Scientist: The target is a bacterial DUF3368 domain-containing protein: MIISNATPLIAFAKINQLSLLRQIVGELTIPDAVAKEISDYTHNKTGFIDLEQETWINRQAITAKEQLALLLPSLDRGEAEVITLALEEKAKLVLIDELTGRKVAESLNLNVFGSVGILIKAKQLGEIEEVKPFLDAMLKQGIYFSQRFIDAVIQLMGEA

The starting design is a 63-residue minibinder: SEREREIAMTEHFIEELEALHRFMMIFLAELKSGKQRKGTREFIERLEGKIAEVKAYLARLKQ

Co-folded model of the target and the binder:
Amino acid sequence: MIISNATPLIAFAKINQLSLLRQIVGELTIPDAVAKEISDYTHNKTGFIDLEQETWINRQAITAKEQLALLLPSLDRGEAEVITLALEEKAKLVLIDELTGRKVAESLNLNVFGSVGILIKAKQLGEIEEVKPFLDAMLKQGIYFSQRFIDAVIQLMGEA
Amino acid sequence: SEREREIAMTEHFIEELEALHRFMMIFLAELKSGKQRKGTREFIERLEGKIAEVKAYLARLKQ
């Protein structure tokens, strides 16, 4: 089971690459707070995700309300529900781009991929030839990574 | 101040690289746990080299 925050889904949707994300991960599970963020965030059309049509994205509510309450002081609700659900289900992998959420998940022994990691895996699997065009598209759509980090990734991948 | 912004930007870049390093370790573990064809073995060796590069770069940035 792979549980995702909203930001990686929106990042791939904004560059019209939800099919690539599906191809790399197969299926995703999202908690209710993430489903709400996706519905609210895509209201202005760029990166719209119709969750009813994306049948590979499953919704599942958290039950551990007390665990959630311990995380809310440090995290937004979407991140807190992703981590809570991952602990409940003993999920091996979560998708989180935000550095604070990633650090909390890692401190709880969860494995974390981000959008950049998915692109690197896609290149290794031969689903894309280069990561640079996708990273450039994400930056153009306002998905935040520092330019210094993007340049480092491009150089690491031999695409400079 | 501008210096404070520069320090925060550098710390953010270090955190981004740390996240990348941890991702690469997870991905390496996935590749090693699966069936290793010849092409996968070559990628594993390259990935191990890249992991070492990122680790060394992080060490220099944190001095």
């Amino acid at each position: 089971m792979i549980i995702s925050n909203a930001t990686p889904l929106i990042a791939f949707a904004k560059i019209n690459q939800l099919s690539l994300l599906r191809q790399i991960v197969g299926e995703l599970t999202i908690p209710d707070a993430v489903a709400k963020e996706i519905s609210d965030y895509t209201h202005n059309k760029t990166g719209f995700i119709d969750l009813e049509q994306e049948t590979w994205i499953n919704r599942q509510a958290i039950t551990a309300k007390e665990q959630l309450a311990l995380l809310l002081p440090s995290l937004d609700r979407g991140e807190a529900e992703v981590i809570t659900l991952a602990l409940e289900e003993k999920a091996k992998l979560v998708l989180i781009d935000e550095l604070t959420g990633r650090k909390v998940a890692e401190s709880l022994n969860l494995n974390v991929f981000g959008s950049v990691g998915i692109l690197i895996k896609a290149k290794q699997l031969g689903e894309i030839e280069e990561v640079k065009p996708f990273l450039d598209a994400m930056l153009k759509q306002g998905i935040y990574f520092s330019q210094r980090f993007i340049d480092a990734v491009i150089q690491l991948m031999g695409e400079a | 101040s501008e210096r404070e912004r520069e320090i925060a930007m550098t710390e953010h870049f270090i955190e981004e690289l740390e996240a990348l390093h941890r991702f690469m370790m997870i991905f390496l573990a996935e590749l090693k746990s699966g069936k290793q064809r010849k092409g996968t073995r070559e990628f594993i060796e390259r990935l191990e080299g890249k992991i070492a590069e990122v680790k060394a770069y992080l060490a220099r940035l944190k001095q």

What does the site look like?

Colleague: All structures and binding effects here are computed, not measured. The target offers a hydrophobic surface including Phe113, Ile120, Phe149 and Leu156, with charged Arg102, Lys103, Glu106 and Lys121 nearby. The binder's first helix makes most of the contacts, while its second reaches target Gln124 and Leu156.

Scientist: The first step is p.Ile26Val, in the binder's first helix. How does it fare?

Colleague: It is predicted to be beneficial and becomes the baseline. Valine, one carbon smaller, rests against target loop residues Asn111 and Phe113 just as isoleucine does. Binder Phe27 now reaches Phe113 too, while binder His12 leaves target Leu99. The smaller side chain may let the helix settle against this loop.

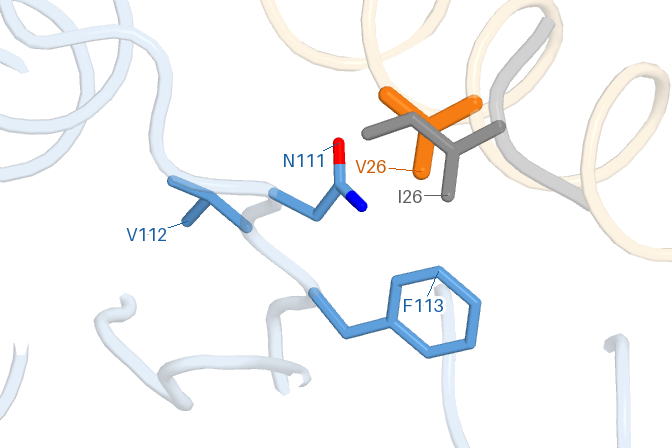
Binder p.Ile26Val, with the old side chain gray, the new one orange, and target Asn111, Val112 and Phe113 blue. The close-ups each come from a single predicted structure, whose polar contacts are dashed; only those that persist from model to model count as bonds in the text.

Scientist: What about p.Glu16Leu, in the same helix?

Colleague: That is predicted to diminish binding sharply, so Glu16 stays. The glutamate hydrogen-bonds to the backbone and side chain of target Ser146 and lies against Phe149. Leucine's side chain cannot form those bonds, which may be why the variant has no reliable placement on the target.

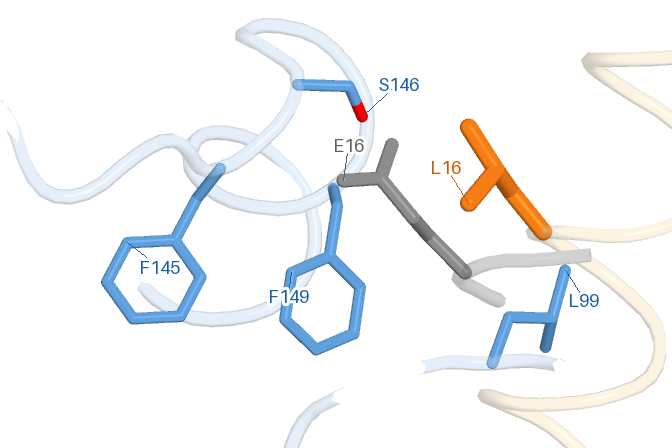
Binder p.Glu16Leu with target Leu99, Phe145, Ser146 and Phe149.

Scientist: And p.Leu17Glu, next door?

Colleague: The variant is expected to be a much weaker binder and is set aside. Leu17 sits against target Phe149, whereas with glutamate no dependable bound structure emerges. Burying a charge beside that aromatic ring is probably costly.

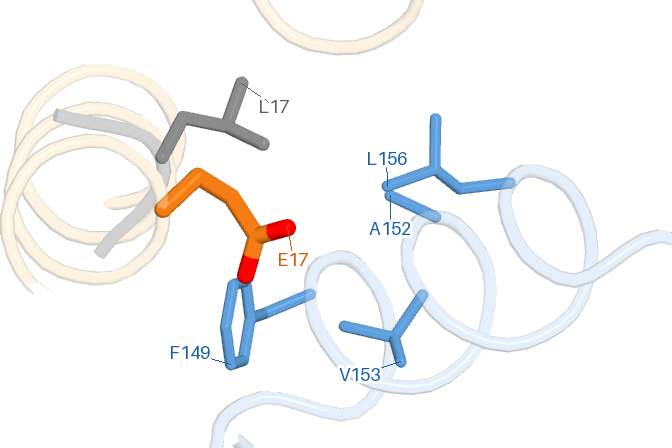
Binder p.Leu17Glu, overlaid on the earlier design's pose, with target Phe149, Ala152, Val153 and Leu156.

Scientist: What does p.Phe23Asp do, further along this helix?

Colleague: It is predicted to boost binding, and joins Val26 in the baseline. Phenylalanine contacts target Phe113, Gly117 and Ile120. Aspartate keeps the first two, adding a salt bridge to target Arg102 and a hydrogen bond to the Gly114 backbone. It seems to satisfy polar groups that a phenyl ring cannot. Binder Leu20 takes over the Ile120 contact. In the second helix, binder Lys50 and Glu53 gain target Met157 and Leu156 respectively, while binder Phe43 leaves target Gln124.

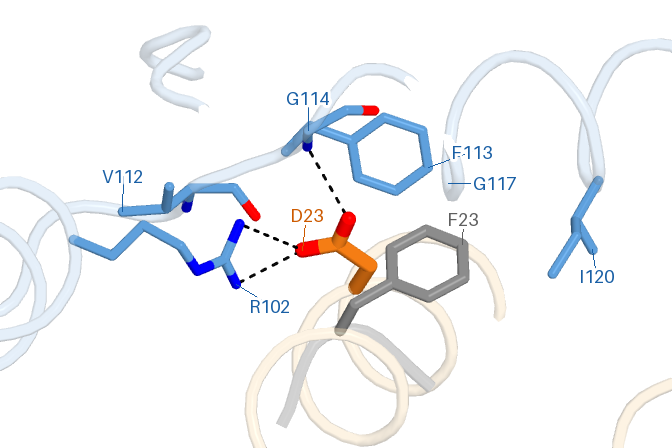
Binder p.Phe23Asp with target Arg102, Phe113, Gly114, Gly117 and Ile120.

Scientist: How does p.Glu16Leu fare together with p.Lys50Tyr, in the second helix?

Colleague: The pair is predicted to be strongly deleterious, and neither is kept. Leu16 touches target Leu99 and Phe149 but forfeits the Ser146 hydrogen bonds. Tyr50 retains target Met157 but loses lysine's packing and backbone hydrogen bond with Leu156. Binder Met24 and Glu53 also leave Leu156. Since p.Glu16Leu alone is already unfavorable, tyrosine's share is unclear.

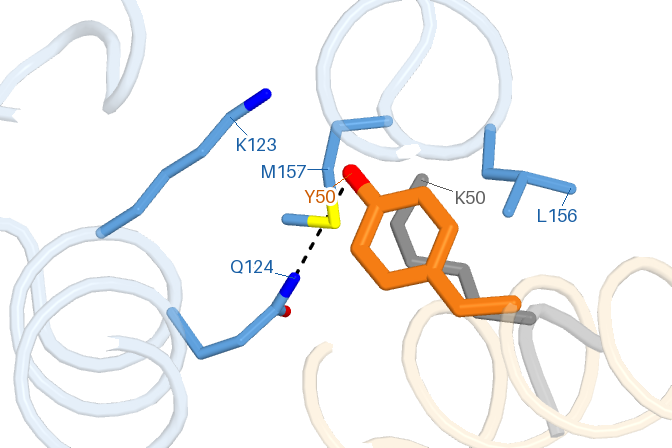
Binder p.Lys50Tyr with target Lys123, Gln124, Leu156 and Met157.

Scientist: Back in the first helix, what about p.Leu20Ala?

Colleague: It is predicted to bind far worse, so leucine remains. Leu20 spans target Ile120 and Phe149, but alanine reaches only Phe149, probably leaving hydrophobic space unfilled. The second helix also loses some contact with target Leu156 and Met157.

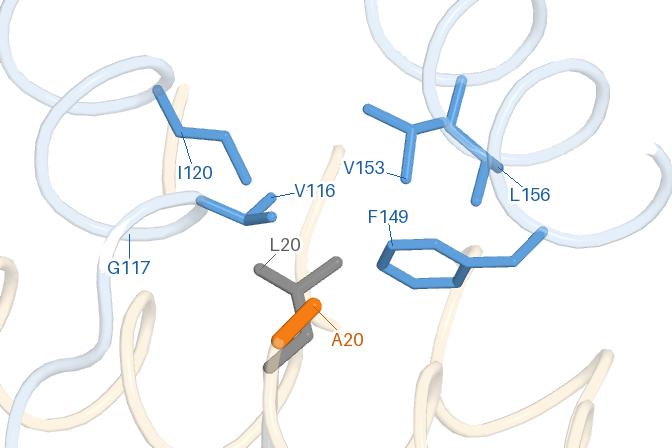
Binder p.Leu20Ala with target Val116, Ile120, Phe149 and Leu156.

Scientist: And p.His12Phe with p.Leu20Gln, both in that helix?

Colleague: Together they are predicted to diminish binding greatly, and are dropped. In the baseline, His12 lies against target Tyr144 and Leu20 against Ile120 and Phe149; the variant cannot be placed with confidence. A polar amide plausibly suits that hydrophobic patch poorly, though this step does not separate the two substitutions.

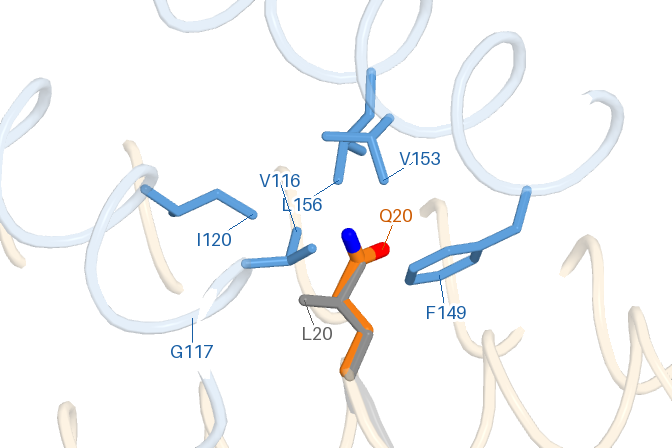
Binder p.Leu20Gln, overlaid on the earlier design's pose, with target Val116, Ile120, Phe149 and Leu156.

Scientist: What happens with p.Asp23Leu and p.Glu30Met, also in the first helix?

Colleague: This is expected to be a far weaker binder, so the baseline holds. Leu23 still touches target Phe113 and Gly117, but loses the Arg102 salt bridge and Gly114 hydrogen bond. Met30 trades a salt bridge with target Lys121 for packing against Lys92. Nonpolar contact apparently cannot replace those interactions, although either substitution could dominate.

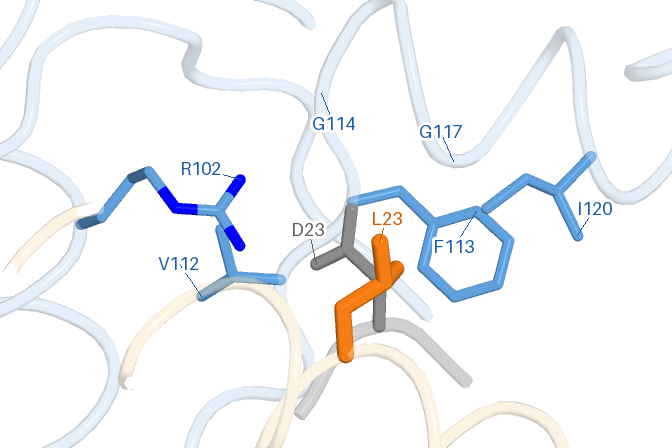
Binder p.Asp23Leu with target Arg102, Phe113, Gly114 and Gly117.

Scientist: How about p.Val26Leu?

Colleague: It is predicted to be neutral, and valine stays. Leucine meets the same target residues, Asn111 and Phe113, so its extra carbon brings no new partner.

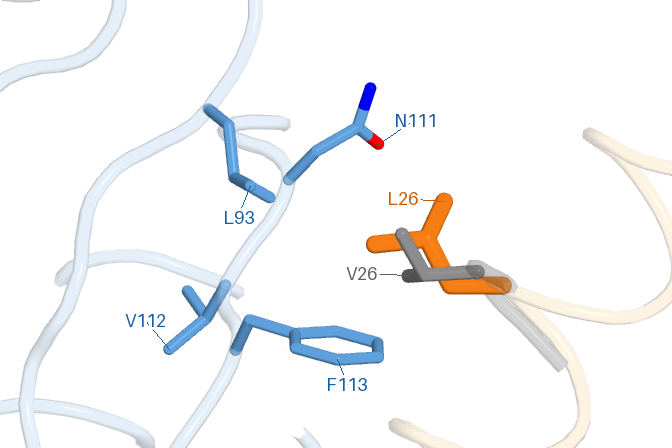
Binder p.Val26Leu with target Leu93, Asn111, Val112 and Phe113.

Scientist: What comes of p.Lys50Glu?

Colleague: The charge reversal is predicted to be highly deleterious and is not kept. Lys50 lies along target Leu156 and Met157 and hydrogen-bonds to the Leu156 backbone, near the end of a helix. With glutamate, the binder's position is uncertain. Exposed carbonyls at such a helix end would likely favor a positive hydrogen-bond donor over a carboxylate.

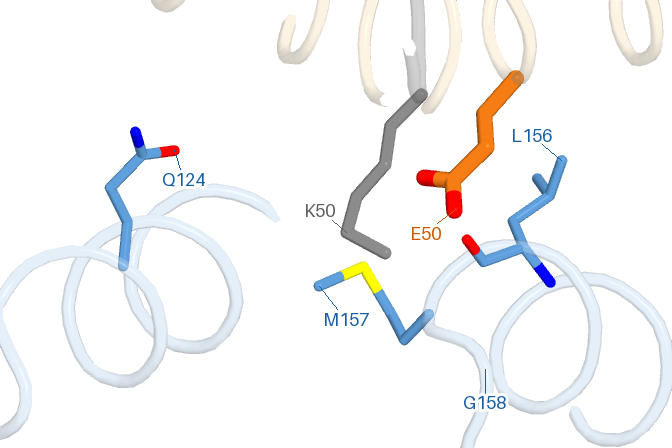
Binder p.Lys50Glu with target Gln124, Leu156, Met157 and Gly158.

Scientist: And p.Met9Lys with p.Ala52Lys, one in each helix?

Colleague: The design is predicted to bind better, and both enter the baseline. Neither original residue contacts the target steadily; Lys9 only grazes target Arg148, and Lys52 has no lasting partner there. Elsewhere, binder Leu20 gains target Val116, and binder Met24 moves from target Leu156 to Gly117 and Ile120. Binder Asp23 loses target Gly117, and binder Lys50 its hydrogen bond. These contacts do not clearly explain the gain, and neither lysine can be credited alone.

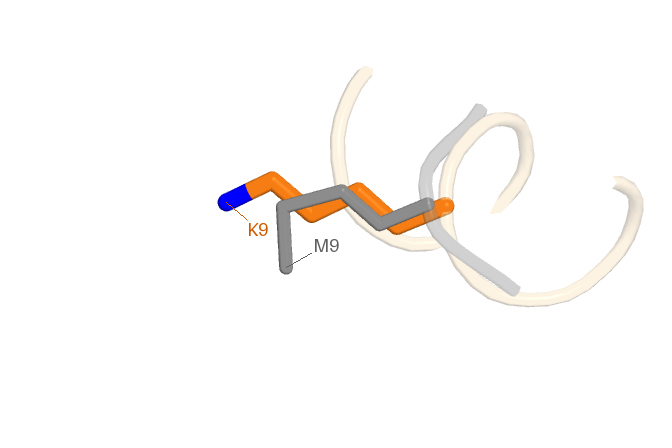
Binder p.Met9Lys, with no target residue near enough to be drawn.

Scientist: What about p.Phe27Trp, late in the first helix, with p.Leu31Pro in the following loop?

Colleague: This step is predicted to be neutral and is not carried forward. Tryptophan keeps phenylalanine's contacts with target Phe113, Lys121 and Leu125 but loses Gln124. Proline gives up leucine's faint touch on Leu125. Those lost contacts appear dispensable in this combination.

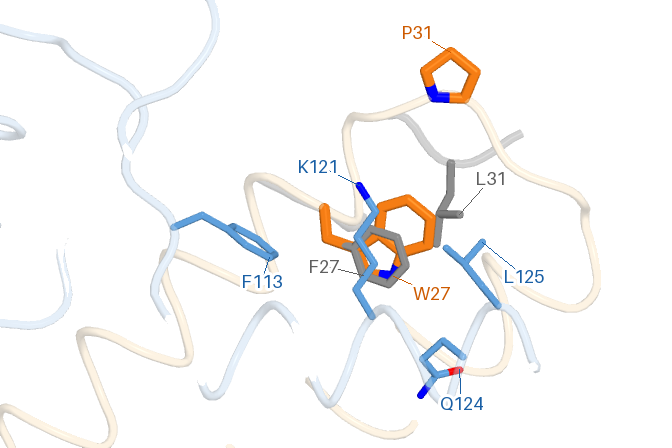
Binder p.Phe27Trp and p.Leu31Pro with target Phe113, Lys121, Gln124 and Leu125.

Scientist: How do p.Lys9Pro and p.Phe13Tyr fare, earlier in the first helix?

Colleague: The variant is predicted to bind about as well, leaving the baseline unchanged. Proline brushes target Arg148 as lysine does, and tyrosine preserves the ring's contacts with Arg148, Phe149 and Ala152. Binder Glu6 gains a salt bridge to Arg148, which might offset proline's usual cost in a helix.

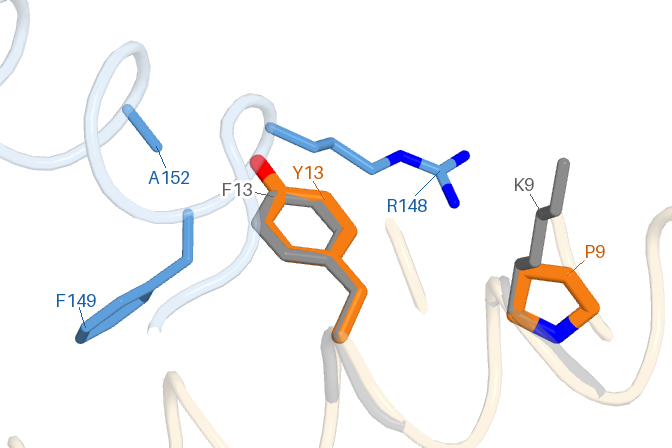
Binder p.Phe13Tyr and p.Lys9Pro with target Arg148, Phe149 and Ala152.

Scientist: What does p.Asp23Glu do?

Colleague: It is predicted to be neutral, so aspartate remains. Glutamate preserves the interactions with target Arg102, Phe113 and Gly114, suggesting that the carboxylate matters more than its reach. It adds packing against Arg102, while binder Ala19 loses its backbone hydrogen bond to that arginine.

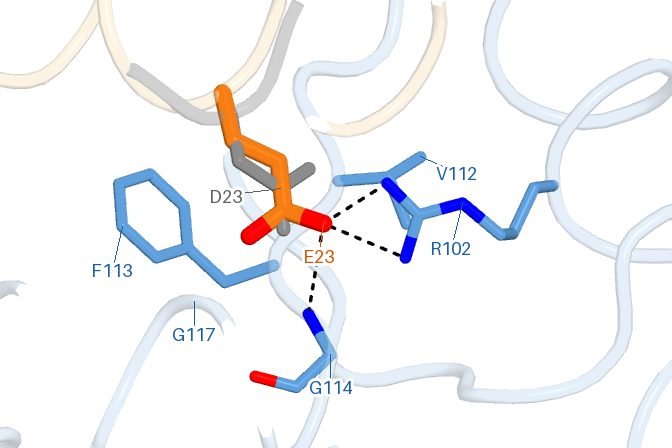
Binder p.Asp23Glu with target Arg102, Phe113, Gly114 and Gly117.

Scientist: And p.Val26Ile with p.Phe27Leu?

Colleague: The result is expected to be neither a stronger nor a weaker binder, and is not adopted. Ile26 keeps target Asn111 and Phe113. The smaller Leu27 holds target Phe113 and Lys121 but loses Gln124 and Leu125. Valine's earlier advantage may therefore depend on its neighbors.

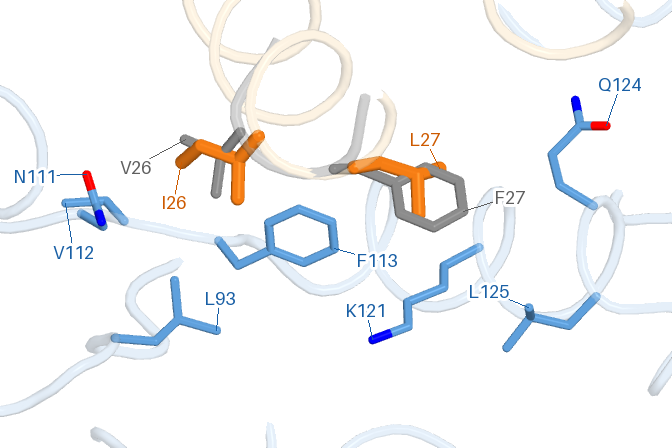
Binder p.Phe27Leu and p.Val26Ile with target Asn111, Phe113, Lys121, Gln124 and Leu125.

Scientist: What about p.Thr40Val, in the second helix?

Colleague: That substitution is predicted to be neutral, and threonine stays. Valine rests against target Gln124, which threonine only skims, but binder Gly39 loses its backbone hydrogen bond to the same residue. The two effects may cancel.

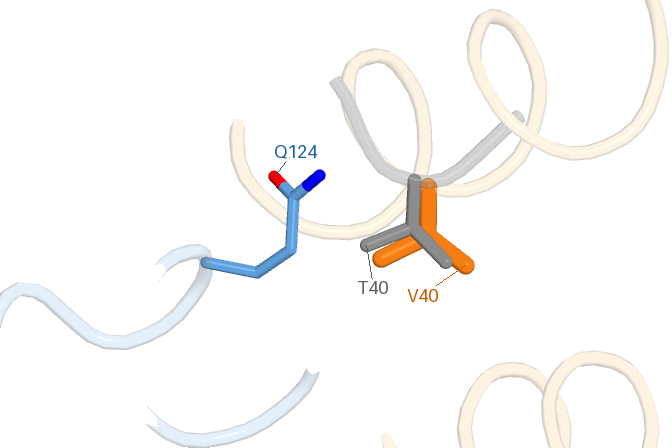
Binder p.Thr40Val with target Gln124.

Scientist: Which design comes out best overall?

Colleague: The one carrying p.Met9Lys, p.Phe23Asp, p.Ile26Val and p.Ala52Lys: SEREREIAKTEHFIEELEALHRDMMVFLAELKSGKQRKGTREFIERLEGKIKEVKAYLARLKQ

It is predicted to bind far better than the starting design, with a confidently modelled interface.

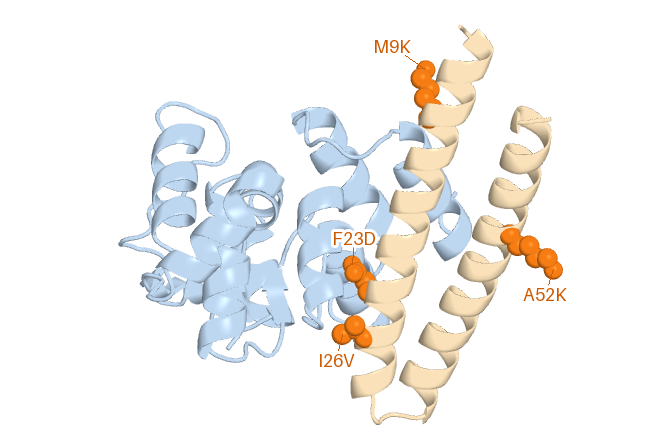
The whole final complex, with the target pale blue, the binder pale orange, and side chains that differ from the start as orange spheres.

Scientist: So what does this target want from a binder?

Colleague: The predictions favor a hydrophobic center flanked by acidic anchors. Binder Leu17, Leu20 and Met24 together cover target Val116, Ile120 and Phe149, supported by an aromatic ring at binder position 13. On one side, binder Glu16 hydrogen-bonds to target Ser146. On the other, aspartate or glutamate at binder position 23 engages target Arg102 and the Gly114 backbone. They also favor keeping binder Lys50 beside target Leu156 and, less certainly, binder Glu30 beside target Lys121.

Binder positions 26 and 27 tolerate several hydrophobic side chains near target Phe113, while the lysines at 9 and 52 are supported only as a pair. The predictions argue against replacing the acidic anchors with nonpolar residues, shrinking Leu20, putting charge or probably other polar groups in the center, and making position 50 acidic.